# Design review: an antibody Fv against a Bacteroidaceae relaxase domain

The starting design is an antibody Fv set against a relaxase/mobilization nuclease domain-containing protein from Bacteroidaceae, whose sequence here may be just one domain.

Target: MIATILPGSSNFHAVGYNEHKVSKGVARLIEIQNFGSLGTFHKPTPSELVGYLQKYSSQNSRIRKPQFHVAISCKGHDMSEEELLDFAHQYLKEMGYGESGQPLLVYSHYDTENTHLHIITSRVAPDWKSHSTLPLLATQDLPTFL

Starting design: VH: QVQLQESGAEVMKPGASVKISCKATGYTFTNYFMEWMKQRPGGGLEYIGEIVIIRDKAYYNEKFKGKATFTADTSSNTAYMQLSSLTSEDSAVYYCARDSEDDYYWGQGTTLTVSS VL: DIELTQSPATLSVTPGDSVSLSCRASQSDVLGVHWYQQKSHEPPRLLIKYNENLQSGIPSRFSGSGSGTDFTLSINSVETEDFGMYFCGQRTIDLLTFGGGTKLEIK

Predicted structure:
């Protein structure tokens, strides 16, 4: 099981990247949490998702690239989407993102040999604390075999 | 190294069809979409559309529906664009391109000249 | 469809000048603007992705900024190799669109 932290951004462009794949049938938004009432009555647009993430993240302007974007994949074993999602929640909890109420998006991708997940959330904690850049160093293991 | 190698320049008569190839190397061909662009004399760029290679499914800019057809051959890692019913308006340089989150690569371009 | 308007159409400068190229979107829901350089008889190449992300191998004299509808490519101290065409581009879910381009030429 590999968790790869992808580059941050100020404009949450990872949402657009994932939604482009959703529109072409090779990804699916499987989880949307802590977006208030957004998505209750209709599927949110990419602009609505980005707008919410940016507004939430503005609570701590000291974080210049608040996008936290992680790919979760299984190396050497096939895992179900449910199993990958369970791992993703465990990973987020260990990284300090669990139980904190950050806006969370999880996409399932089908555009490679194996299903993998993309997680998008904010590095801004609800109580103005930062989730720090130290996890980037601990999780910079990229798949070396591509 | 990602490389996109397009087929050579073409000179065609009006009413003909042409098939432009784009051979991909340096990455897993089926893991990415292949995009196609047109650049007319004067420099303007237009997006023609894209093919989702793993699904063998093409999506077209409305302006090019009926003009362009995308296919791919996964055994040769080659994408194709066919242009039909050629007119002088089709004279342009055509590019394939591969998008990813981090980067964007262009083929070298294929010059198409349509003249009587 | 989102239109991208680039200005100026032509910018005449002397090597060493610092310049800014403008790209304006017709709608504020653009999720990111990309900048491409195209030299004569060459394909475009990506300089900046998503407003501000400088691509590997691109000189640090290039930078990007902007949000909403207004986006800028800046070149600090133009070098002779920088002359050519510059395009902005953006993707909505269904469509990739480009600006008309700015020609950077020697004065």
């Amino acid at each position: 099981m590999i968790a790869t932290i992808l580059p941050g951004s100020s404009n949450f462009h990872a949402v657009g990247y994932n939604e482009h794949k959703v529109s072409k049938g090779v990804a699916r938004l499987i989880e949307i949490q802590n977006f208030g009432s957004l998505g209750t009555f209709h599927k949110p647009t990419p602009s609505e998702l980005v707008g919410y993430l940016q507004k939430y993240s503005s609570q701590n302007s000291r974080i210049r690239k608040p996008q936290f974007h992680v790919a979760i994949s299984c190396k050497g074993h096939d895992m179900s989407e449910e199993e990958l999602l369970d791992f993703a929640h465990q990973y987020l909890k260990e990284m300090g993102y669990g139980e904190s109420g950050q806006p969370l998006l999880v996409y399932s991708h089908y555009d490679t040999e194996n299903t993998h997940l993309h997680i998008i959330t904010s590095r801004v904690a609800p109580d103005w604390k930062s989730h720090s850049t130290l996890p980037l160093l601990a999780t910079q293991d990229l798949p070396t075999f591509l | 190294q990602v490389q996109l190698q397009e087929s050579g320049a073409e000179v065609m008569k009006p009413g003909a069809s042409v098939k432009i190839s784009c051979k991909a190397t340096g990455y897993t061909f089926t893991n990415y979409f292949m995009e196609w662009m047109k650049q007319r004399p004067g420099g303007g760029l237009e997006y023609i559309g894209e093919i989702v290679i793993i699904r063998d499914k093409a999506y077209y800019n409305e302006k090019f529906k009926g003009k362009a057809t995308f296919t791919a051959d996964t055994s040769s890692n080659t994408a194709y664009m066919q242009l039909s019913s050629l007119t002088s308006e089709d004279s342009a340089v055509y590019y394939c391109a591969r998008d990813s989150e981090d980067d964007y690569y262009w083929g070298q371009g294929t010059t198409l000249t349509v003249s009587s | 469809d989102i239109e991208l308007t680039q200005s100026p159409a032509t910018l005449s400068v002397t090597p060493g000048d610092s310049v800014s190229l403008s790209c304006r979107a017709s709608q504020s829901d653009v999720l990111g603007v990309h900048w491409y350089q195209q030299k004569s008889h060459e394909p475009p190449r990506l300089l900046i992705k998503y407003n501000e992300n400088l691509q590997s191998g691109i000189p640090s004299r290039f930078s990007g900024s902007g949000s909403g509808t207004d986006f800028t490519l800046s070149i600090n101290s133009v070098e002779t190799e920088d002359f050519g065409m510059y395009f902005c581009g953006q993707r909505t879910i269904d469509l990739l669109t480009f600006g008309g381009g700015t020609k950077l030429e020697i004065k």

Heavy and light chain positions carry the prefixes H: and L:, and unprefixed residues belong to the target. Numbering is sequential along each chain. All structures are predicted, and every effect comes from comparing computed interfaces, not from measurement.

The Fv sits along the target helix that runs from His13 to Lys24. H:Phe33 covers His20, Lys21, Lys24 and nearby Val26. H:Glu50 and L:Arg91 both hydrogen-bond to His20, and H:Glu50 also forms a salt bridge with Lys24. H:Glu101 rests on Tyr17 and hydrogen-bonds to His69 in a strand. On the flanks, CDR-L2 meets Ser10 and His13, while H:Asn31 and H:Ile54 reach the loop around Thr112.

## 1. H:Y59E + H:S100R

This round examines H:Y59E + H:S100R, and predicted binding is greatly diminished. In CDR-H2, glutamate keeps the tyrosine's contact with Lys24 and adds a salt bridge. In CDR-H3, the serine grazes Tyr17, but arginine finds no stable partner. L:Asp94 gains a hydrogen bond to Ser23, while H:Glu101 loses its bond to His69. The arginine may unsettle its loop, though neither mutation is tested alone. The starting sequence remains the working design.

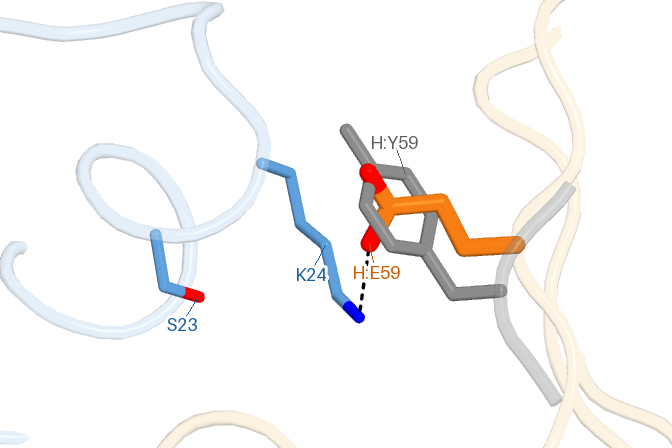
H:Y59E beside Ser23 and Lys24, with the old side chain gray, the new one orange and target residues blue. These views use one predicted model apiece and draw its polar contacts as dashes; some don't hold up in repeat predictions, and the text doesn't count them.

## 2. L:L31I

For L:L31I, the prediction is essentially no change from the working design. This CDR-L1 position keeps its hydrophobic contact with Val50, and now also touches His13 and makes a backbone hydrogen bond to Asn11. L:Asp94 gains a bond to Ser23, but L:Ile93 leaves Glu19. Either aliphatic shape seems to serve, and leucine stays.

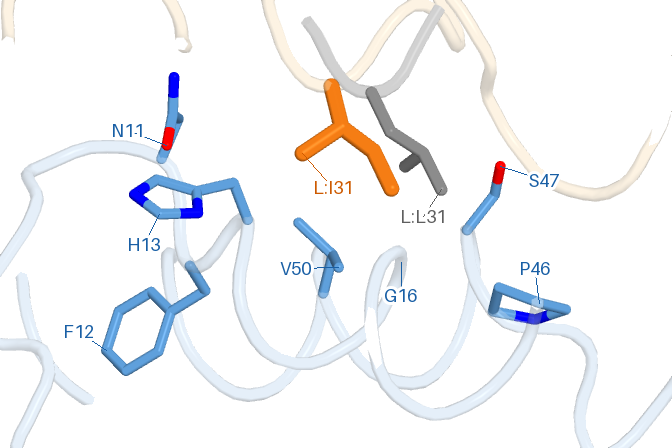
L:L31I with Asn11, His13, Val50 and neighboring target residues.

## 3. H:E35K + L:Y50S

With H:E35K + L:Y50S, modelled affinity falls sharply. The variant cannot be placed reliably on the target, so there are no new contacts to read. One mutation reverses a CDR-H1 charge at the fringe of His20, and the other removes a CDR-L2 ring from His13. Either could be responsible, and both are dropped.

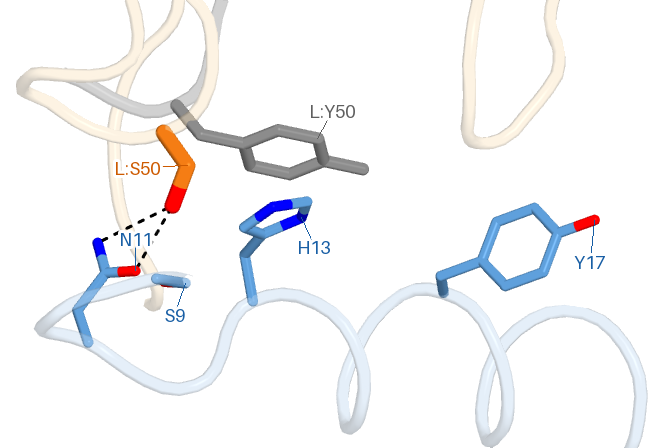
L:Y50S with Ser9, Asn11, His13 and Tyr17.

## 4. H:V52P + L:R91Y

The computed verdict on H:V52P + L:R91Y is detrimental. In CDR-H2, proline contacts Val26 where valine lay against Lys24, and H:Arg55 settles against Gly25. In CDR-L3, tyrosine only brushes His20, which arginine both touched and hydrogen-bonded. Weaker contact with the helix plausibly explains the loss, and the pair is set aside.

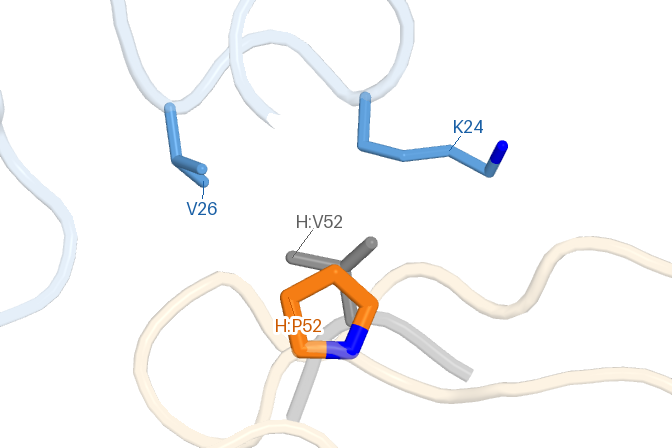
H:V52P with Lys24 and Val26.

## 5. L:R91N

L:R91N is predicted to leave the binder holding the target less tightly. Asparagine can hydrogen-bond but appears too short here, and it hardly reaches His20. H:Val52 also comes away from Lys24, and L:Ile93 from Glu19. As a single mutation, this shows that replacing the arginine can be costly by itself, perhaps because its reach and bonding geometry steady the surrounding contacts. Arginine stays.

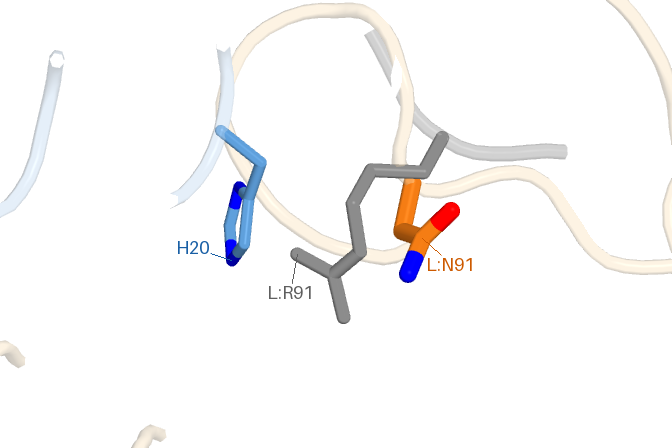
L:R91N beside His20.

## 6. H:R55Y

Modelled engagement of the target by H:R55Y is about unchanged. The CDR-H2 arginine skims Gly25, Val26 and Tyr110. Tyrosine lies against Val26 and hydrogen-bonds to the Tyr110 backbone. These firmer contacts do not explain the flat result, and the mutation is not kept.

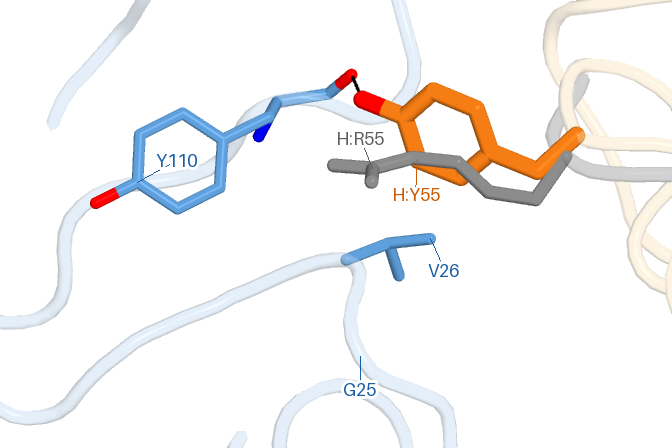
H:R55Y with Gly25, Val26 and Tyr110.

## 7. H:F33M + L:L31I

Here H:F33M + L:L31I is examined, and expected binding is diminished. Methionine in CDR-H1 still meets His20, Lys21 and Lys24 but gives up Val26, while the isoleucine retains Val50. Since L:L31I alone is neutral, H:F33M is the likelier cause: a flexible chain probably fills this surface less well than a broad ring. Neither is adopted.

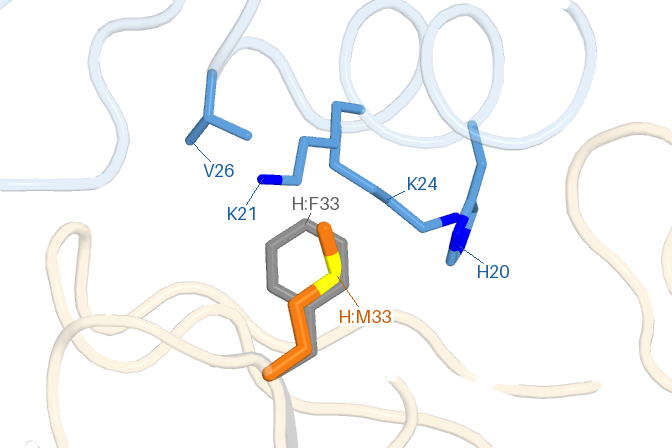
H:F33M with His20, Lys21, Lys24 and Val26.

## 8. H:E35K + L:E52F

H:E35K + L:E52F is a large predicted regression from the working design. No dependable binding arrangement emerges. Phenylalanine cannot make the hydrogen bond that the CDR-L2 glutamate offers Ser10. H:E35K recurs from round 3 with the same result, which makes a positive charge near His20 suspect, although it is never isolated. Both are discarded.

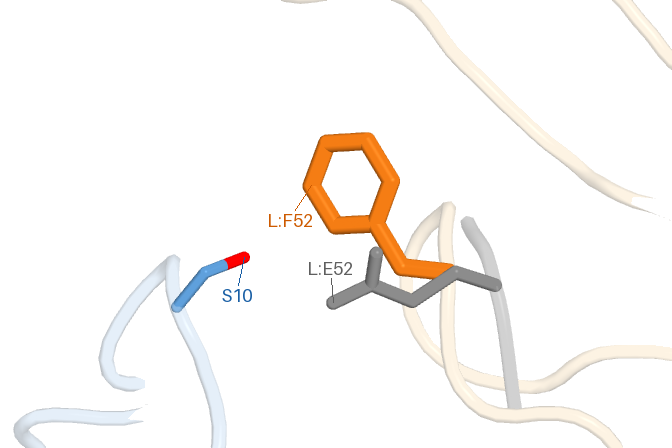
L:E52F beside Ser10.

## 9. L:I93L

When L:I93L modifies the binder, its computed affinity rises. Leucine preserves this CDR-L3 position's contacts with Glu19 and Pro46, and its backbone now hydrogen-bonds to Ser23 and Lys24. Moving the side-chain branch away from the backbone may let the loop settle against the end of the helix. This variant becomes the working design.

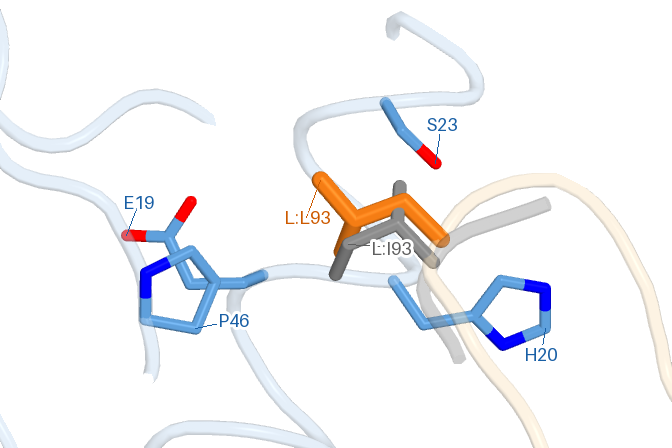
L:I93L with Glu19, His20, Ser23 and Pro46.

## 10. H:E101D + L:R91G

The prediction judges H:E101D + L:R91G detrimental. The shorter acid stays on Tyr17 but hydrogen-bonds to His13 instead of His69. Glycine leaves position L:91 with no lasting hold on His20. L:Thr92 gains contact with Gly16, while L:Leu93 loses Glu19. The result fits the earlier arginine replacements, leaving the aspartate's share unknown. The working design stands.

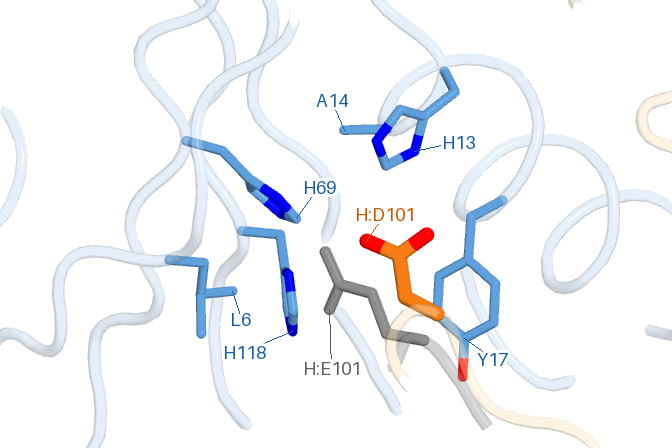
H:E101D with His13, Tyr17, His69 and neighboring target residues.

## 11. H:F33Y + H:E101R

H:F33Y + H:E101R is expected to leave the binder attached far less tightly. The complex is too uncertain to interpret. Tyrosine adds a hydroxyl to the ring that covers His20, Lys24 and Val26, and arginine reverses the charge facing Tyr17 and His69. The reversal is chemically more drastic, but the effects cannot be separated. Neither goes forward.

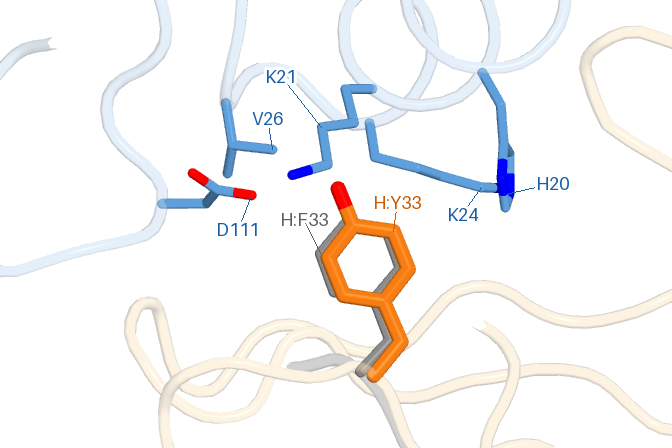
H:F33Y with His20, Lys21, Lys24, Val26 and Asp111.

## 12. H:N31H + H:D102Y

Predicted engagement intensifies with H:N31H + H:D102Y. In CDR-H1, histidine keeps the contact with Thr112 and adds a hydrogen bond to Glu113. In CDR-H3, an aspartate that scarcely meets Pro7 becomes a tyrosine that lies against Pro7 and His13 and hydrogen-bonds to His69. Aromatic faces pair well with proline and histidine rings, but either mutation could supply the gain. Both join L:I93L in the working design.

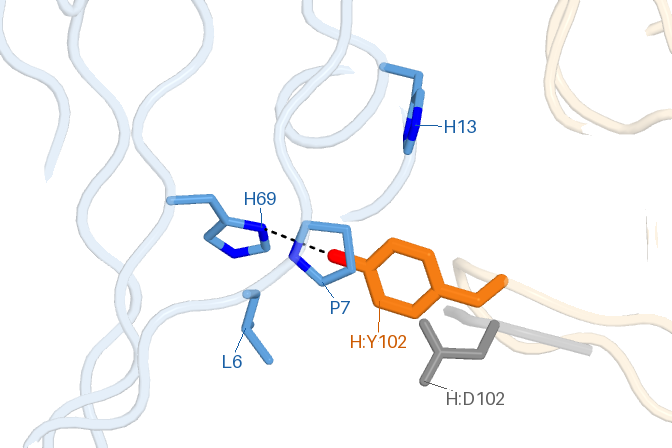
H:D102Y with Leu6, Pro7, His13 and His69.

## 13. H:E35D + H:R55Y

This round examines H:E35D + H:R55Y, and modelled binding is about the same. Aspartate keeps the negative charge but loses the marginal contact with His20. Tyrosine rests on Val26, as the arginine now does, and L:Asn53 gains a hydrogen bond to His13. With H:R55Y neutral in round 6, the shorter acid also appears tolerated. Neither is retained.

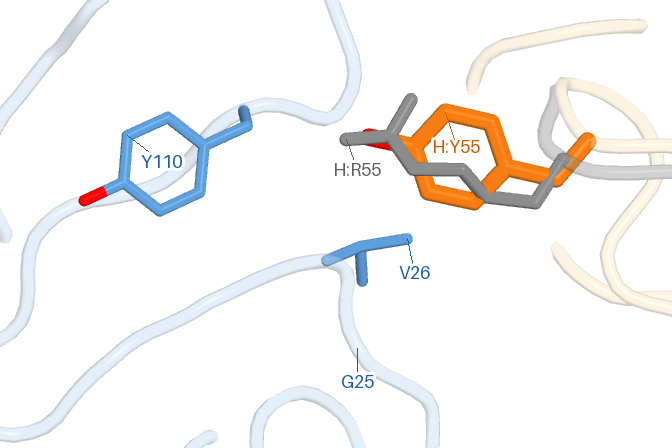
H:R55Y with Gly25, Val26 and Tyr110.

## 14. H:T30R + L:N53F

H:T30R + L:N53F is a predicted improvement on the working design. The CDR-H1 threonine only grazes Asp111, whereas arginine reaches Glu113 for a salt bridge. In CDR-L2, phenylalanine turns a faint contact with His13 into packing across Pro7, Ser9 and His13. Nearby, H:Tyr102 picks up Leu6, L:Leu31 meets His13 and L:Glu52 meets Ser9. H:Phe33 loses Lys21, and L:Leu93 loses Pro46. Charge pairing and aromatic coverage may both contribute, and both mutations are kept.

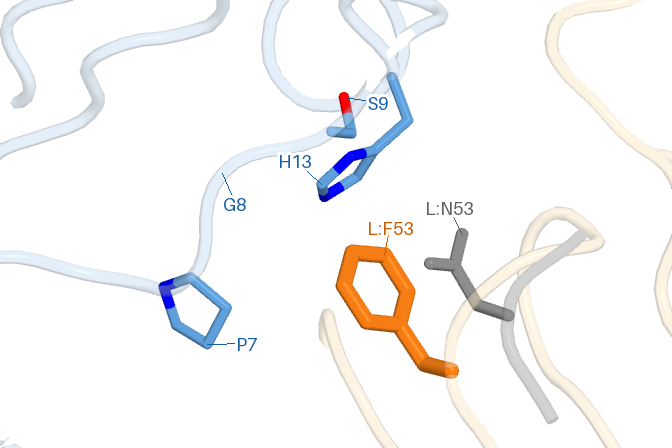
L:N53F with Pro7, Gly8, Ser9 and His13.

## The resulting design

The round 14 variant is the best overall, carrying H:T30R + H:N31H + H:D102Y + L:N53F + L:I93L. It is predicted to bind far better than the start, with a confidently modelled interface.

Final design: VH: QVQLQESGAEVMKPGASVKISCKATGYTFRHYFMEWMKQRPGGGLEYIGEIVIIRDKAYYNEKFKGKATFTADTSSNTAYMQLSSLTSEDSAVYYCARDSEYDYYWGQGTTLTVSS VL: DIELTQSPATLSVTPGDSVSLSCRASQSDVLGVHWYQQKSHEPPRLLIKYNEFLQSGIPSRFSGSGSGTDFTLSINSVETEDFGMYFCGQRTLDLLTFGGGTKLEIK

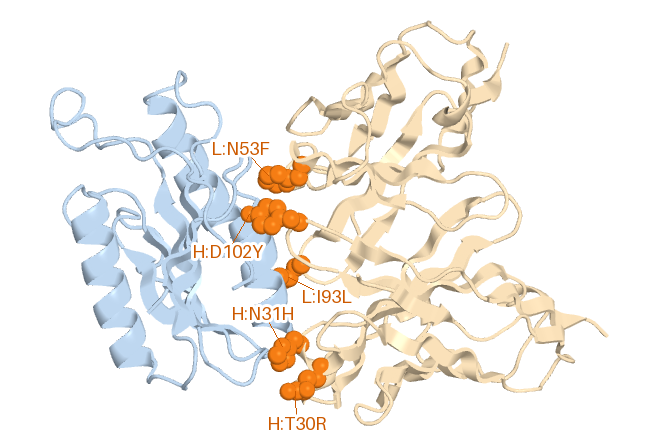
The final complex, with the target pale blue, the binder pale orange and side chains that differ from the start as orange spheres.

## What this target wants from a binder

The predictions favor preserving the hold on His20 and Lys24. That means a phenylalanine ring at H:33 and a long arginine at L:91, with H:Glu50 supplying polar bonds and H:Val52 and H:Tyr59 lying against the lysine. At L:93, leucine is preferred to isoleucine.

The favored additions lie on the flanks, although they are tested only in pairs. Aromatic side chains at H:102 and L:53 cover Pro7 and His13, while arginine at H:30 and histidine at H:31 complement acidic Glu113. The best design also keeps H:Glu101 bonded to His13 and His69, L:Tyr50 against His13 and L:Glu52 bonded to Ser10 and Asn11. Positions L:31 and H:55 accept the alternatives tried.

The predictions argue against replacing L:Arg91 or putting methionine at H:33. Positive charges at H:35, H:100 and H:101 also deserve caution, since each appears only in much poorer variants, always with a second mutation. An added hydrogen bond or salt bridge does not by itself make a design better, so it should be weighed against what shifts elsewhere along the helix.